Student: How does a binder cover a surface where greasy side chains lie among lysines and carboxylates, which are costly to strip of water? That is the problem at this mostly helical site on a VapC toxin family PIN domain ribonuclease from Thermoprotei.

The target is: MSKLLFDASSLIYALKLKKIDLLYGSYVQQLTIYEALNAIWKETYLTKTLNPEETNKIIDVIKDILEYVTILTISTKETRIFEKAIELGITVYDASYIVLAEENNLTLVTEDNKLKEKAEKIVKTKTIKDLVKTS

The starting minibinder, 69 residues long, is: NEAEMDAEADRDLAEVIASIERRHGRPPDKKPRRFFRKILREVVEFEGPLPMIYYLALGLTPEEAERAQ

Predicted structure:
């Protein structure tokens, strides 16, 4: 069974599709948490379509899921991430996903087409749709 | 209503447990099952906001995300 590393787009999309099974026993990184919180913040602060009670409930969902995933860190991988970012002409944020997936033998799961195009040349990369089709 | 949300969460939970058993070779422990039911019920409550949050996580501006829905 493939071990999966989710970015924020794929994490939220898996929740939307009720695919908790894909998240159970999978991986994220610390950056994924920041990205998810920032997306919720934009919905609350910029678009103002969430109230504080709704915001707290969505954050609680994220916290509950995080109890059942492994949260990776970039510690000891900083130079390699920077070099990969330069090599591929991408941000260090995107490069961190590629490096973490490669070094941990993980399949990167992302809905971001630009990241997917760069990552799939180096690591196994899938969308949620790819994973749901094989279930 | 709450009864319909609970029934949907129970059906979704059964599917989640079956899929986990298929993928991992065994069912999840009892404690995760309670969390999964709670999460599945709350996801139903946020069917409206989740598409916007997803597009914002993709890096779209609020205007772009609104058009994408």

Tutor: Every structure and binding effect we discuss is a model prediction, not an experimental finding. Swaps are always in the binder, and each variant is compared with the parent sequence, the best design up to that point.

Student: Pro51, in the binder's second helix, rests against target Lys16. Tell me plainly whether Pro51Leu helps or harms binding.

Tutor: It helps greatly in the prediction, and this becomes the parent sequence. Leucine still touches target Lys16, which gains a contact with binder Val43 and a salt bridge with binder Glu47. Proline lacks the backbone NH needed for helical hydrogen bonding, so replacing it probably steadies this stretch.

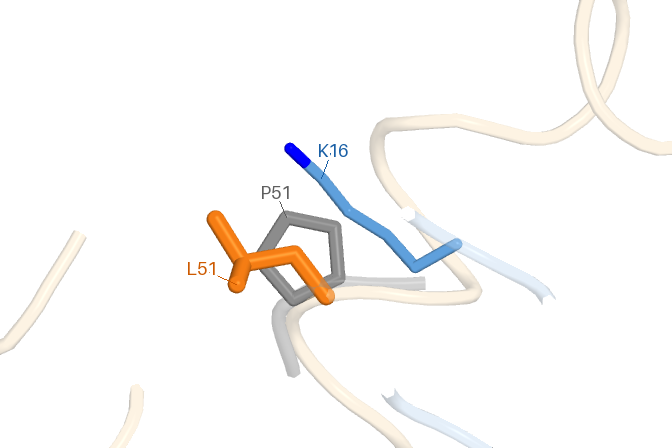
Pro51Leu beside target Lys16, with the old side chain gray, the new one orange and the target residue blue. Here and below, any dashes link polar atoms that lie close in one sampled model; only those that persist from model to model count as bonds in the text.

Student: Binder Val16 touches target Ile20, binder Phe36 meets target Ile20 and Tyr24, and binder Pro62 meets target Leu46 and Thr47. Does Val16Ser + Phe36Trp + Pro62Tyr, one swap in each helix, bind more tightly than the parent sequence?

Tutor: No, predicted binding is weaker. On the target, serine keeps Ile20, tryptophan adds Tyr68, and tyrosine holds only Thr47. Binder Ile39 also loses target Ile20. Poorer hydrophobic packing there may matter, but no single swap can be blamed.

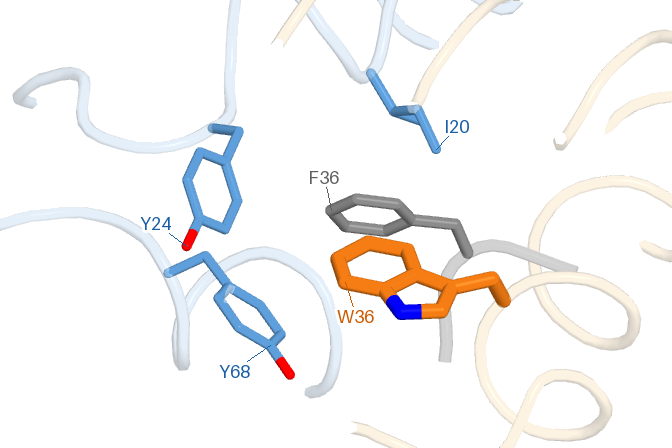
Phe36Trp with target Ile20, Tyr24 and Tyr68.

Student: Binder Asp12 forms a salt bridge with target Lys18. Binder Leu56 lies against target Ala39, Lys42 and Glu43, and binder Ala57 against target Ala8. Would Asp12Ala + Leu56Val + Ala57Trp be a stronger or weaker candidate?

Tutor: Much weaker, the model suggests. The salt bridge disappears, valine retains only target Glu43, and tryptophan spreads over target Ala8, Ser9, Glu35 and Ala39. Lost charge pairing, lost packing and crowding could each contribute.

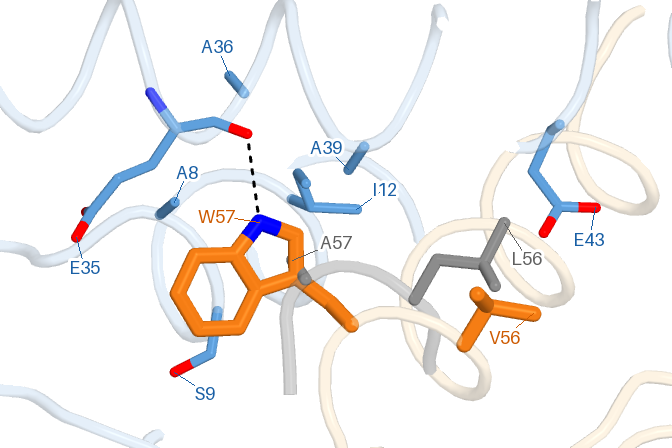
Ala57Trp and Leu56Val near target Ala8, Ser9, Glu35, Ala39 and Glu43.

Student: Ile53, in the binder's second helix, sits among target Ile12, Ala39, Ile40, Glu43 and Ile58. Rate Ile53Lys: helps, hurts, or neutral?

Tutor: It is predicted to hurt badly. The model cannot place this variant reliably, so its contacts are unknown. Burying a charge in that largely hydrophobic pocket probably costs more than target Glu43 could repay.

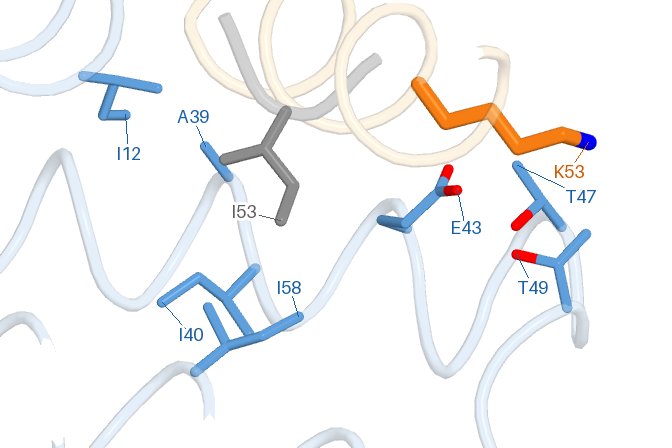
Ile53Lys laid onto the parent's pose, near target Ile12, Ala39, Ile40, Glu43 and Ile58.

Student: Next door, binder Tyr54 contacts target Ser9, Ile12, Tyr13 and Glu111. What does Tyr54Phe do to affinity?

Tutor: It leaves predicted affinity about where it is, so the parent keeps tyrosine. Phenylalanine retains all those partners except Ile12, suggesting that the hydroxyl adds little.

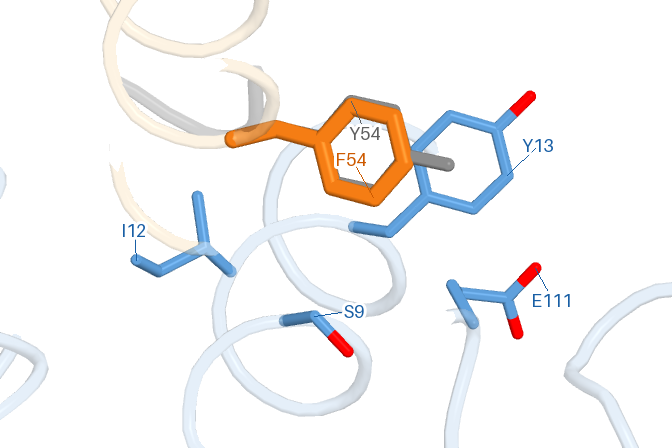
Tyr54Phe with target Ser9, Ile12, Tyr13 and Glu111.

Student: Pro32, early in the binder's second helix, touches target Tyr24 and Tyr68. Give me a call on Pro32Ala: keep, cut, or indifferent?

Tutor: Keep; modelled binding improves, and Ala32 joins Leu51 in the parent sequence. Alanine touches only target Tyr68, so the contacts don't explain the gain. Its strong preference for helices might.

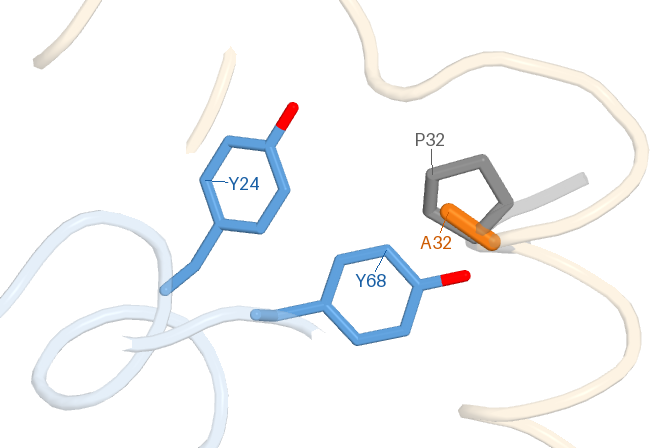
Pro32Ala beside target Tyr24 and Tyr68.

Student: Binder Leu50 leans on target Lys16. Does Leu50Ile help or harm?

Tutor: Neither, really, by the prediction, and leucine stays. Isoleucine meets the same lysine, and being equally large and similarly greasy, it probably does the same job.

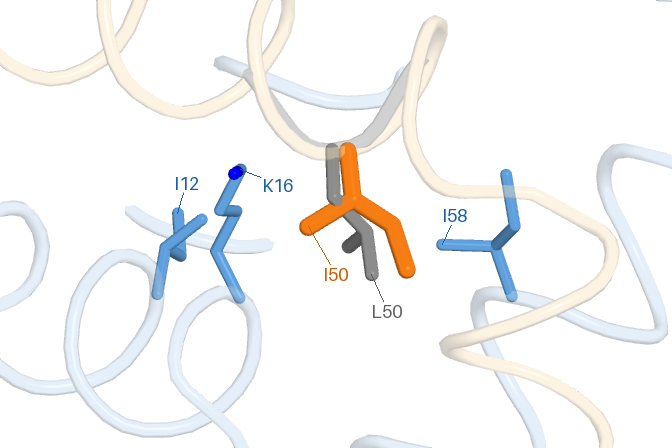
Leu50Ile with target Ile12, Lys16 and Ile58.

Student: Binder Phe36 now touches target Ile20, Tyr24 and Tyr68. Binder Glu45 grazes target Lys57, while binder Phe46 covers target Glu54, Lys57 and Ile58. Does Phe36Leu + Glu45Arg + Phe46Tyr bind more tightly?

Tutor: No, computed binding is essentially unchanged, and the parent stands. Leucine keeps only target Ile20, arginine finds no lasting partner, and tyrosine preserves the old ring's contacts. These positions seem to allow some variation, though opposing effects could be cancelling.

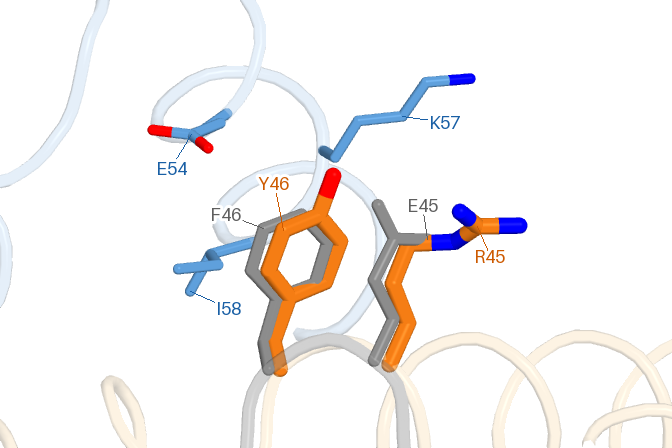
Phe46Tyr and Glu45Arg with target Glu54, Lys57 and Ile58.

Student: Binder Glu42 touches target Val61, and binder Leu50 and Leu51 both touch target Lys16. Would Glu42Gln + Leu50Phe + Leu51Asn make a stronger or weaker candidate?

Tutor: Stronger, it seems from the model, and all three enter the parent sequence. Glutamine adds target Lys57, phenylalanine reaches target Leu15, Ile58 and Val61, and asparagine hydrogen-bonds to target Lys16, which loses its salt bridge to binder Glu47. A ring on the hydrophobic patch and an amide by the lysine look well matched, but the credit belongs to the set.

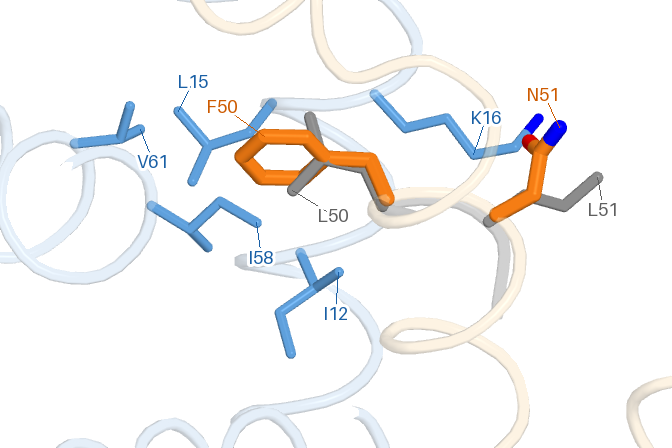
Leu50Phe and Leu51Asn with target Ile12, Leu15, Lys16, Ile58 and Val61.

Student: Val43, midway along the binder's second helix, nestles against target Leu15, Lys16 and Lys18. How would you rate Val43Glu: helpful, hurtful, or neutral?

Tutor: It hurts predicted binding severely. Despite the lysines, glutamate makes no stable contact, and binder Glu8 and Asp12 lose their salt bridges to target Lys18. Lysine is charged only at its tip, so this spot probably offers mostly hydrocarbon, a poor setting for a carboxylate.

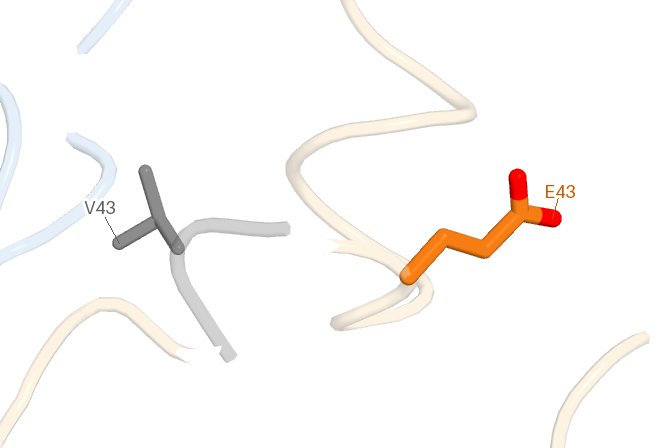
Val43Glu, with the old binder laid onto the new pose and no target residue near enough to draw.

Student: Back to binder Phe46, lying across target Glu54, Lys57 and Ile58. What does Phe46Leu do to affinity?

Tutor: The model leaves it about level, so phenylalanine stays. Leucine reaches the same residues, and binder Glu45 gains a salt bridge with target Lys57. An aromatic ring appears optional here.

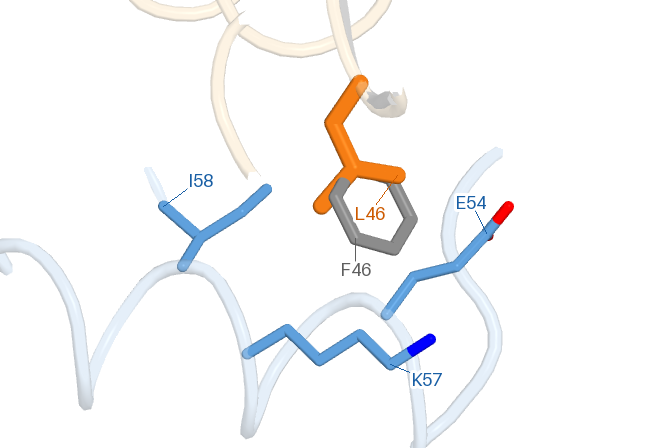
Phe46Leu against target Glu54, Lys57 and Ile58.

Student: Binder Asp12 pairs with target Lys18, binder Val43 meets target Leu15, Lys16 and Lys18, and binder Leu58 meets target Ser9, Glu111 and Asp112. Your call on Asp12Leu + Val43Ala + Leu58Thr: keep, cut, or indifferent?

Tutor: Cut; predicted binding worsens sharply. The new leucine touches target Lys18 but cannot pair with its charge, and binder Glu8 loses its bridge too. Alanine and threonine only skim the target. Thinner packing and lost charge pairs probably add up, though this variant cannot separate them.

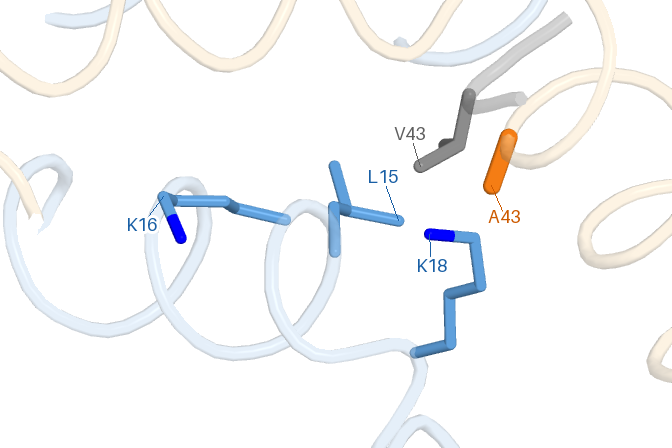
Val43Ala, one of the combined swaps, with target Leu15, Lys16 and Lys18.

Student: Binder Ile53 still occupies the pocket of target Ile12, Ala39, Ile40, Glu43 and Ile58. Plainly, does Ile53Tyr help or harm?

Tutor: It harms modelled binding. On the target, tyrosine gives up Glu43, reaches Ala36 and Ile62, and hydrogen-bonds to the Ala36 backbone. Farther off, binder Phe35 loses target Asp64 and Glu67. Fitting the larger ring may shift the helix at the expense of contacts elsewhere.

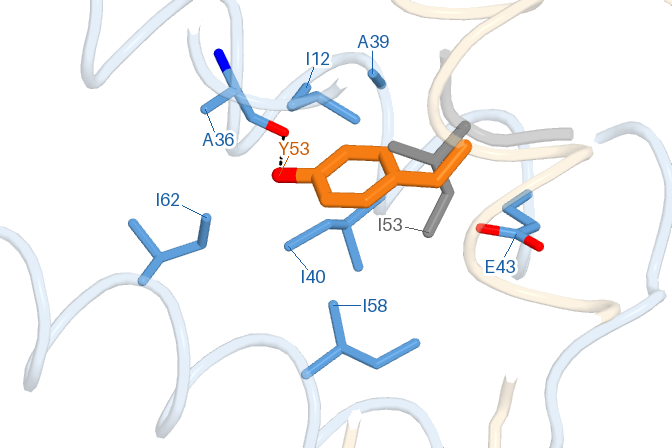
Ile53Tyr among target Ile12, Ala36, Ala39, Ile40, Glu43, Ile58 and Ile62.

Student: With binder Phe46 covering target Glu54, Lys57 and Ile58 in the parent, does Phe46Trp bind more tightly?

Tutor: No, binding is expected to be weaker. Tryptophan keeps target Glu54 and Lys57 but misses Ile58, which phenylalanine, tyrosine and leucine all reach. The double ring may be too bulky to settle against it.

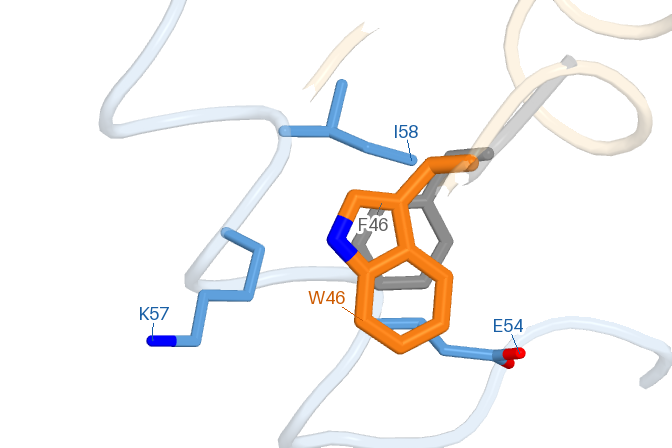
Phe46Trp with target Glu54, Lys57 and Ile58.

Student: Lys38, in the binder's second helix, forms a salt bridge with target Asp64. Would Lys38Leu be a stronger or weaker candidate?

Tutor: Neither; it seems equivalent in the prediction, and lysine stays. Leucine merely brushes that aspartate. The bridge may be worth little because water competes for both charges.

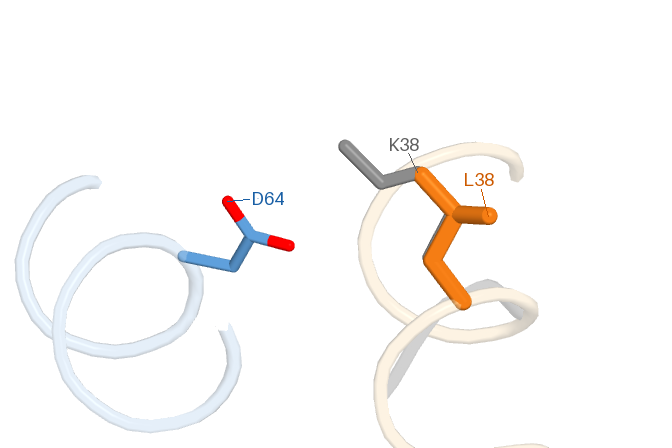
Lys38Leu beside target Asp64.

Student: Take binder Val43 again, against target Leu15, Lys16 and Lys18. Rate Val43Ala alone: helps, hurts, or neutral?

Tutor: It hurts, the model says. Alanine keeps only target Lys18, so valine's extra methyl groups probably supply useful packing. The loss is milder than with Asp12Leu + Val43Ala + Leu58Thr, suggesting that one or both of those other swaps also cost something.

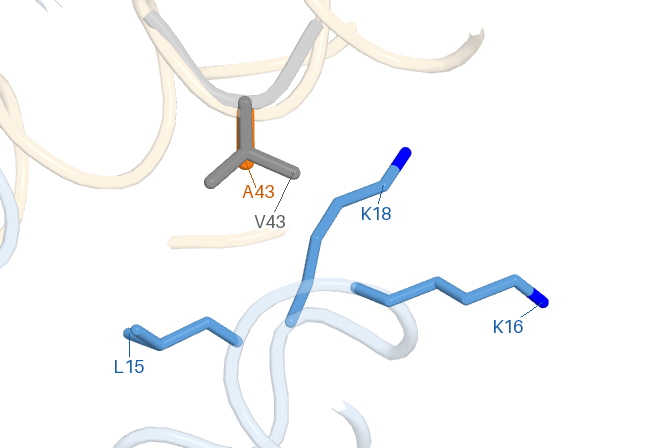
Val43Ala alone, with target Leu15, Lys16 and Lys18.

Student: Binder Phe36 spans target Ile20, Tyr24 and Tyr68. What does Phe36Gly do to affinity?

Tutor: It reduces predicted affinity greatly. Glycine scarcely reaches target Ile20, and binder Ala32 loses a backbone hydrogen bond to target Tyr68. Removing the side chain probably leaves a gap that leucine could partly fill, and glycine may also loosen the helix.

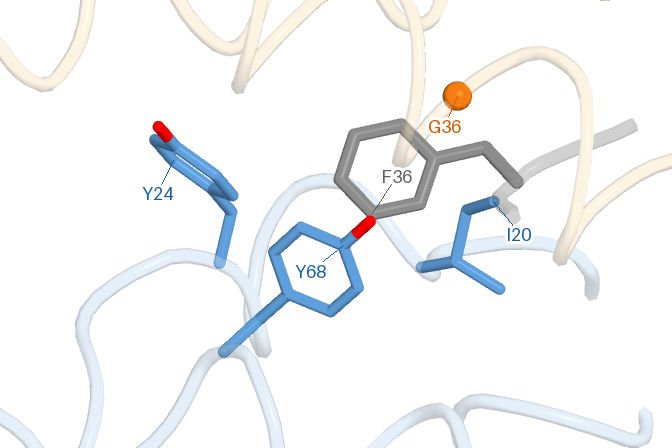
Phe36Gly with target Ile20, Tyr24 and Tyr68.

Student: Which design comes out best overall?

Tutor: The one carrying Pro32Ala + Glu42Gln + Leu50Phe + Pro51Asn relative to the start. It is predicted to bind far better than the starting design, with a confidently modelled interface.

Its sequence is: NEAEMDAEADRDLAEVIASIERRHGRPPDKKARRFFRKILRQVVEFEGPFNMIYYLALGLTPEEAERAQ

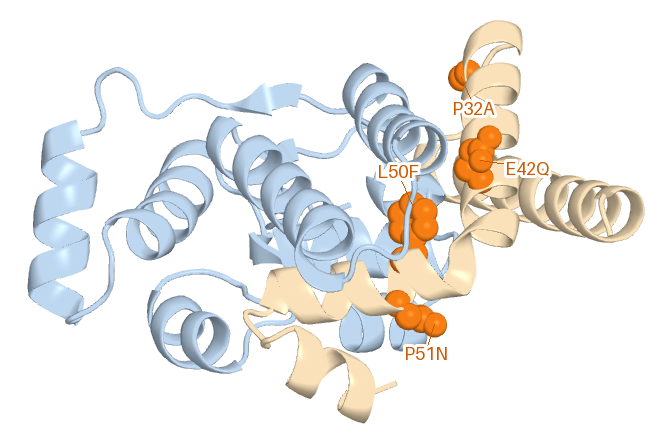
The final complex, with the target pale blue, the binder pale orange and side chains that differ from the start as orange spheres.

Student: So what does this target want from a binder?

Tutor: The predictions favor a long second helix presenting hydrophobic side chains of well-matched size. Binder position 53 suits isoleucine, in the pocket around target Ile12, Ile40 and Ile58. Position 43 suits valine, against target Leu15 and the neighboring lysines, and position 36 needs hydrophobic bulk over target Ile20. Position 46 accepts phenylalanine or leucine, and position 54 either tyrosine or phenylalanine.

They also favor replacing the binder's prolines at 32 and 51, and taking Gln42, Phe50 and Asn51 together. Binder Glu8 and Asp12 seem worth keeping opposite target Lys18, although neither is swapped alone, whereas the bridge from binder Lys38 looks dispensable.

In the binder, they disfavor lysine or tyrosine at 53, glutamate or alanine at 43, glycine at 36 and tryptophan at 46. An opposite charge nearby does not appear to justify putting a charged side chain where a hydrophobic one already fits.